Changes to a minibinder against a DUF1064 domain-containing protein

Target, a DUF1064 domain-containing protein from Methanomicrobiales: MSTAARRLGFSFAPPKKAKAGKQPHRRVVEDGYTFGSETERAFYRVLKLWRAAGRITAIEPHPVFTFQAKFTNARGIRRAARKYTADFRVTLADGSERVFEVKGAKKTKGVVGPFWTLDYKIRRDAVELQYGIAIWTVYPDGGQWIDADTKKPVVWT

Starting binder, 63 residues: QPPTLMDAIRRLAAAVSARSGEPTPPGILAFLDRFDREPPTDPERFFREASDVIADLLDRLDR

The site centred on a target helix carrying A42, R45, V46, K48, L49 and W50, flanked by R55 and the stretch from P140 to W145. The binder met it mainly with helices 1 and 3. None of these binders was made or assayed; all structures and outcomes were computed. Each round altered the best design so far, called the template.

Round 1 tried D52Y and I54T in helix 3. Binder D52 had formed a salt bridge with target R45, and I54 had rested against target R45, V46 and L49. The pair rendered the binder far less potent in prediction. No reliable pose emerged, but losing a charge pair and making a hydrophobic contact polar could both have hurt.

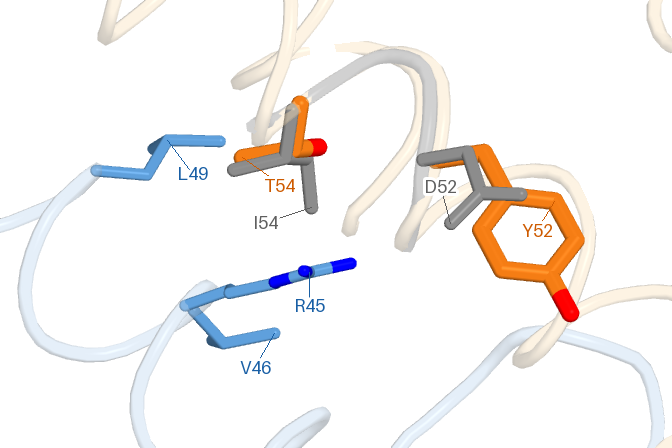
D52Y and I54T overlaid on the earlier pose, with old side chains gray, new ones orange and target R45, V46 and L49 blue. Dashes in these pictures mark polar contacts in a single prediction; a bond that most other predictions lack is treated as absent in the text.

Round 2 made I54D and L58D, replacing the same isoleucine and a leucine one turn along that had touched target K48. These changes were predicted to strongly disfavor binding. The binder could not be placed with confidence, and carboxylates were probably costly to bury against this largely nonpolar surface.

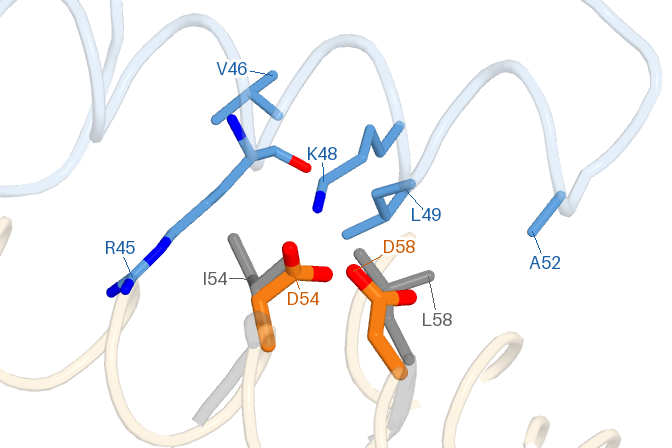
I54D and L58D on the earlier pose, near target R45, V46, K48 and L49.

Round 3 combined S51Q with I54Y. Binder S51 had touched target A42 and hydrogen-bonded to R45, beside the patch covered by binder I54. With both applied, predicted binding was greatly reduced. The pose was uncertain; the larger side chains may have held the helices apart.

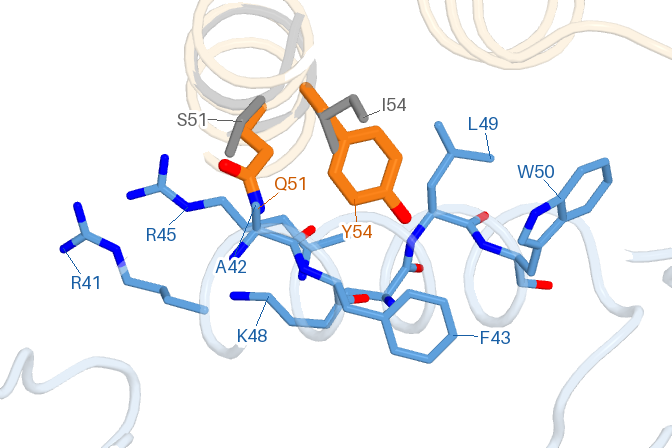
S51Q and I54Y on the earlier pose, near target A42, R45 and L49.

Round 4 introduced A8E in helix 1 and P43T in helix 3. The alanine had lain against target L49 and W50, while the proline had no lasting contact. Computed affinity went up, and this design became the template. E8 kept both contacts, T43 reached target D141 and G142, and binder F47 also met D141. The added grip on that loop may have helped, though neither change was tried alone.

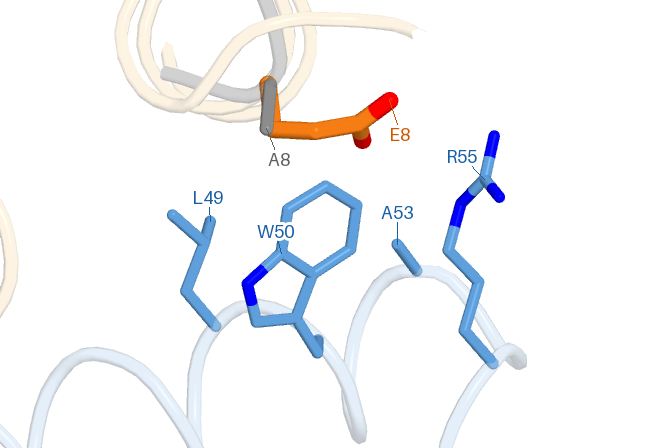
A8E beside target L49, W50, A53 and R55.

Round 5 tried I54V and L58I. In the template, I54 had touched target R45 and L49, and L58 target K48. The changes rendered the modelled binder far less potent. No dependable pose resulted. Both replacements were hydrophobic, suggesting that side-chain length and branching also mattered.

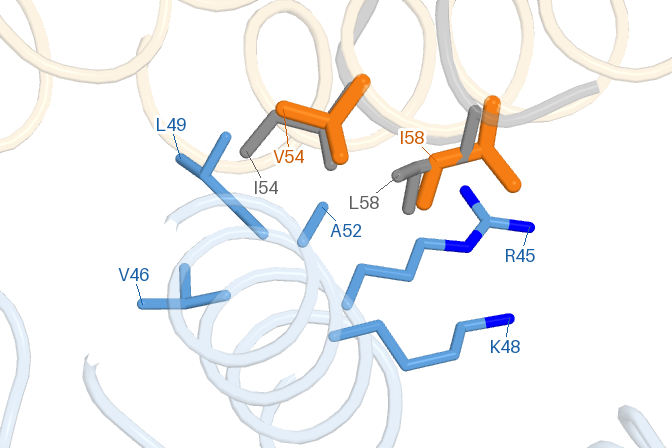
L58I and I54V on the earlier pose, near target R45, K48 and L49.

Round 6 made I9K and F47R. I9, in helix 1, had grazed target L49, while F47, in helix 3, had covered target P140, D141, G143, Q144 and W145. The pair heavily disfavored predicted binding. There was no trustworthy pose, but added positive charge plausibly suited this arginine- and lysine-bearing site poorly.

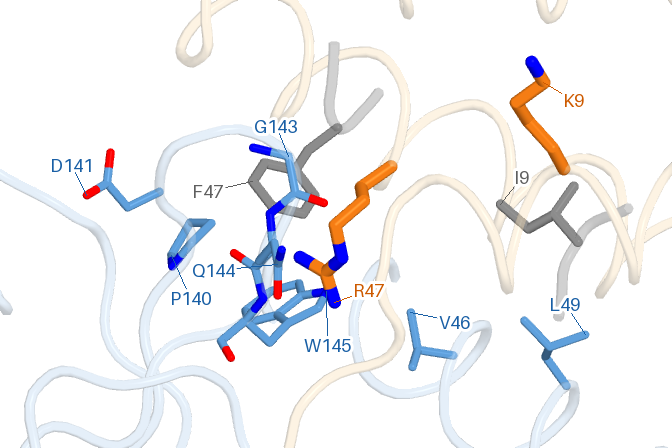
F47R and I9K on the earlier pose, near target L49, P140 and W145.

Round 7 paired E8M with S51I. E8 had contacted target L49 and W50, and S51 had touched target A42 and hydrogen-bonded to R45. With these applied, binding was expected to be much reduced. The pose was unresolved; swapping the small serine and its hydroxyl for a branched hydrocarbon was one possible cause.

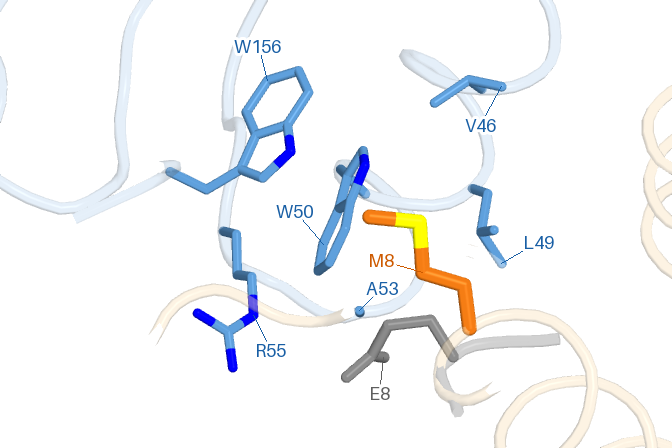
E8M on the earlier pose, near target L49, W50 and R55.

Round 8 tried P3E and E8L. P3, in the N-terminal loop, had leaned on target W50 and R55, and E8 on target L49 and W50. Predicted affinity went down. E3 only brushed the proline's partners, and binder F47 lost target D141, although L8 added target A53 and binder L58 gained L49. The extra hydrophobic contact apparently did not offset the losses.

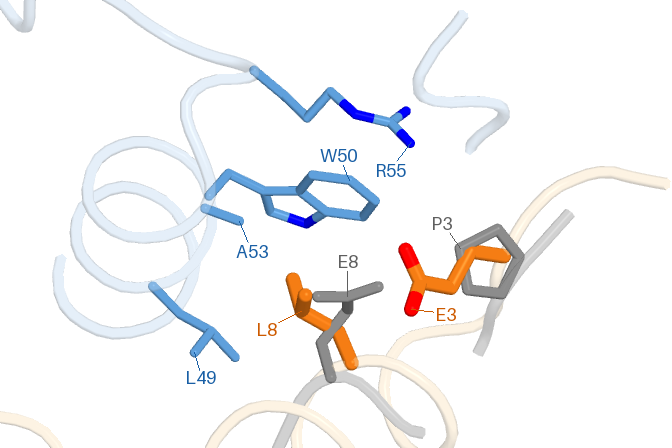
E8L and P3E beside target L49, W50, A53 and R55.

Round 9 made I9G and A55M. I9 had lightly touched target L49, and A55, in helix 3, had sat against target R45. The changes left the binder far less potent by prediction. No convincing pose was found. Glycine may have loosened helix 1, or methionine may have crowded R45.

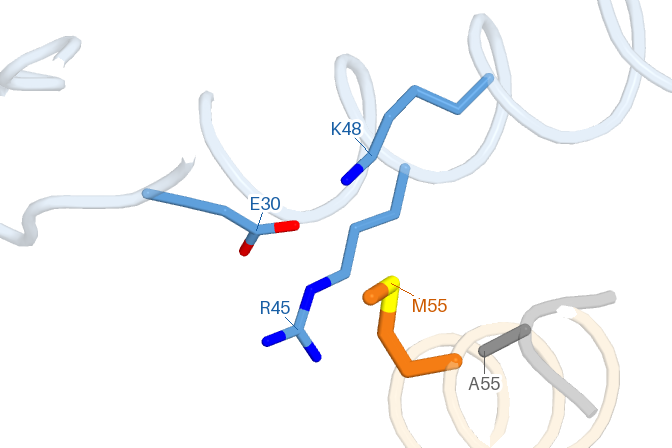
A55M beside target E30, R45 and K48.

Round 10 introduced A50Q and D52A in helix 3. The alanine had no persistent partner, and the aspartate had paired with target R45. The changes strongly favored binding in the model and were carried forward. Q50 lay against target G143 and hydrogen-bonded to its backbone, while binder A52 merely skimmed R45. Binder P3, E8 and F47 lost their respective contacts with target R55, W50 and D141. The salt bridge seemed dispensable, and glutamine's amide probably suited the accessible glycine backbone, but the two effects were not separated.

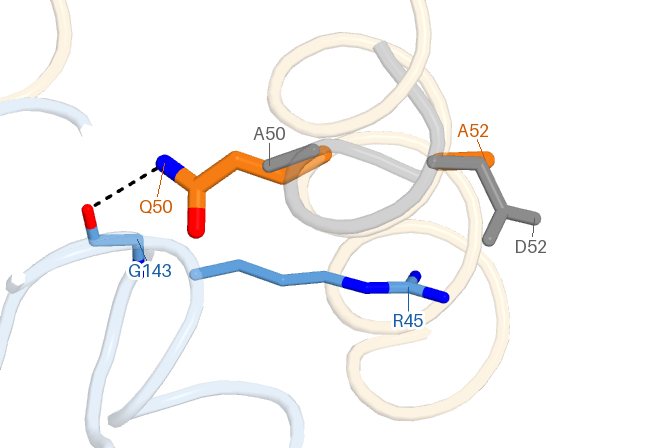
A50Q and D52A beside target R45 and G143.

Round 11 tried E8D and F35R. E8 by then touched target L49 and formed a salt bridge with R55; F35, in helix 2, grazed target G142. With both applied, predicted binding was roughly maintained, and the template stayed. D8 kept both interactions and hydrogen-bonded to target W50, while R35 found no stable partner. Either acid seemed to serve at position 8.

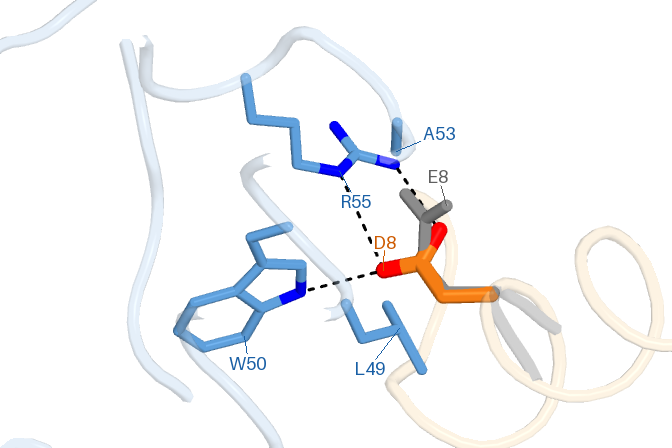
E8D beside target L49, W50 and R55.

Round 12 made F46Q and Q50D in helix 3. Both old residues had rested on target G143, with Q50 bonded to its backbone. Computed affinity went down sharply. Q46 lost contact, D50 scarcely reached G143, and the binder shifted, its L5 and E8 meeting target W50. Aspartate cannot donate glutamine's hydrogen bond, which, together with the missing ring, probably released the target loop.

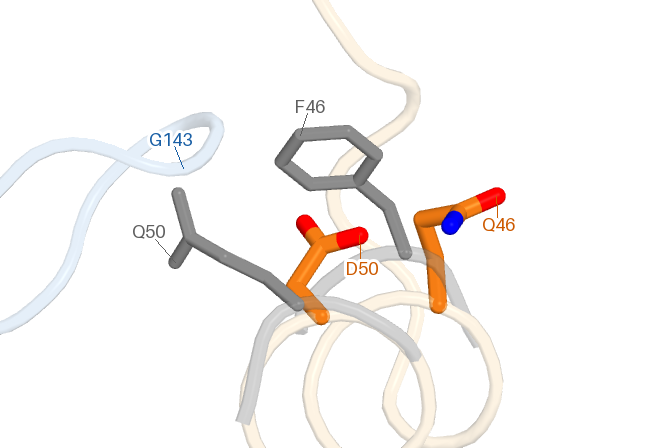
Q50D and F46Q beside target G143.

Round 13 combined Q1M with F47T. The terminal Q1 had no regular contact, whereas F47 had touched target T39, A42, P140 and W145. The pair rendered the binder more potent in prediction and entered the template. M1 stayed free and T47 kept only P140, but binder P2, P40 and T43 gained target V155, G142 and P140, respectively. The smaller threonine may have let its neighbours settle closer, although Q1M could also have contributed.

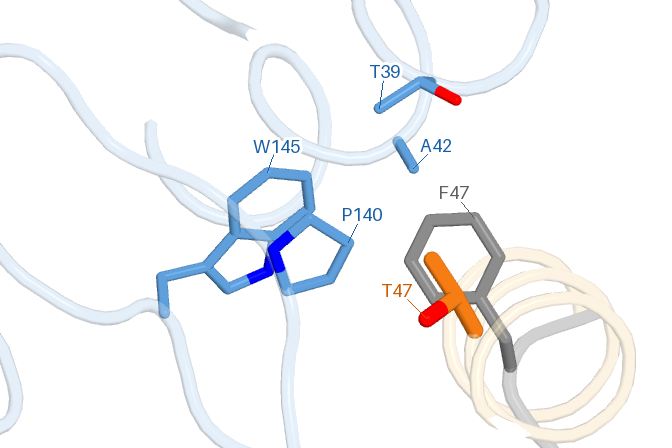
F47T beside target T39, A42, P140 and W145.

Round 14 tried L5I and S51H. L5, in helix 1, had contacted target V46 and L49 and made a backbone hydrogen bond to Q144; S51 had engaged target A42 and R45. The changes greatly disfavored modelled binding. I5 retained only V46. H51 bonded to the A42 backbone but lost the side-chain bond to R45, and the contacts gained in round 13 disappeared. Altered shape at either position could have disturbed the fit.

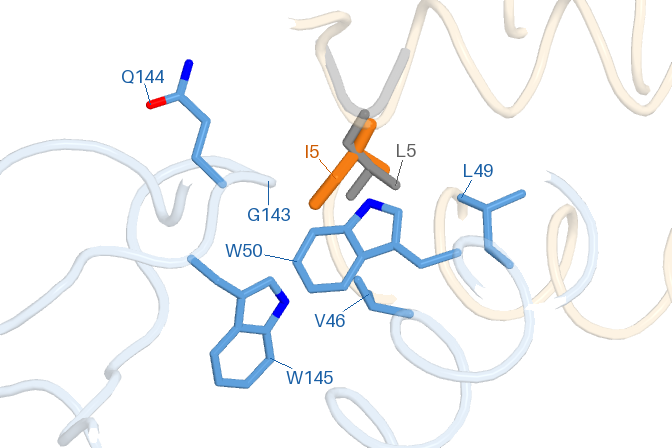
L5I near target V46, L49 and Q144, with the old binder overlaid on the new pose.

Round 15 made L5F and I54A. Both old residues had covered target V46 and L49, with L5 also bonded to target Q144 and I54 touching R45. With these applied, predicted binding was much reduced. F5 reached target W145 but lost the Q144 bond, and A54 kept only L49. Binder T47 and Q50 also met W145, which apparently could not make up for thinner packing on the target helix.

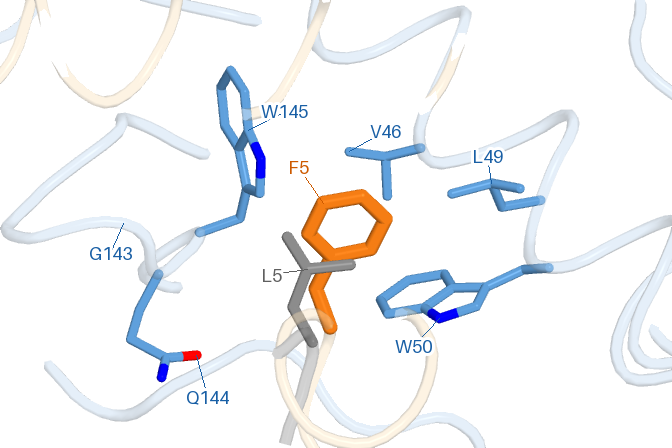
L5F beside target V46, L49, Q144 and W145.

Round 16 paired E8I with F46L. E8 had engaged target L49 and R55, and F46 target G143. Under these changes, computed affinity fell steeply. I8 touched target L49 and W50 without a salt bridge, L46 touched target G142 and G143, and binder P2 lost target V155. Losing the charge, the aromatic ring or both may have been responsible.

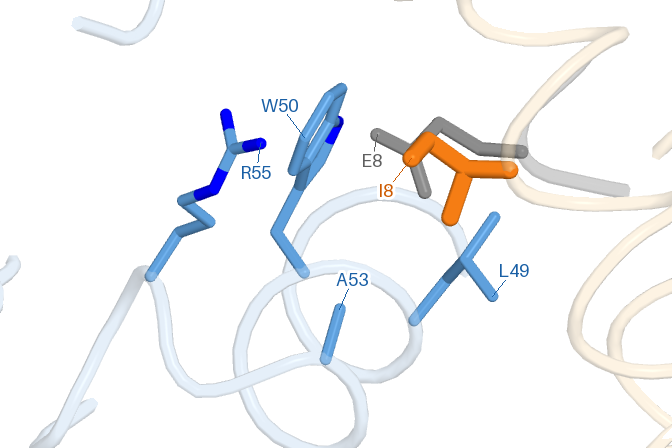
E8I beside target L49, W50 and R55.

The best design came from round 13. It carried Q1M, A8E, P43T, F47T, A50Q and D52A and was predicted to bind far better than the start.

Final binder: MPPTLMDEIRRLAAAVSARSGEPTPPGILAFLDRFDREPPTDTERFTREQSAVIADLLDRLDR

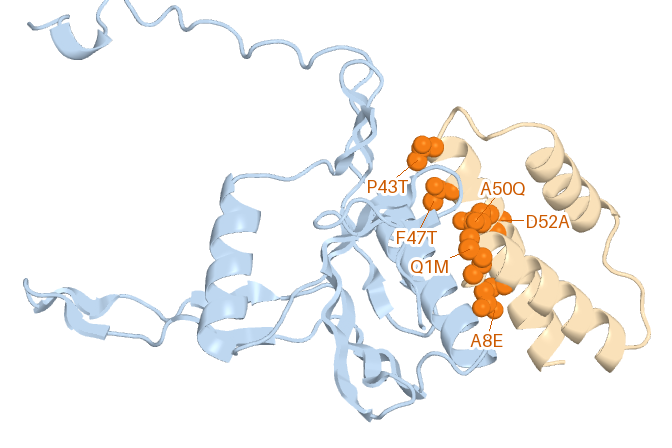
The final complex, with the target pale blue, the binder pale orange and side chains that differ from the start as orange spheres.

The predictions favored a closely fitted hydrophobic face, with binder L5, L12, I54 and L58 around target V46 and L49, and small binder residues, S51 and A55, against target R45. They also favored an acid at binder position 8 near target R55. Along target P140 to G143, the preferred binder had threonines at 43 and 47, an aromatic ring at 46 and a hydrogen-bond donor at 50; it did not need a salt bridge from 52. Because changes came in pairs, these individual preferences remained inferences. The predictions argued against replacing binder L5, I54 or L58, even with similar residues, enlarging 51 or 55, putting a large hydrophobic residue at 8, and adding positive charges at 9 and 47.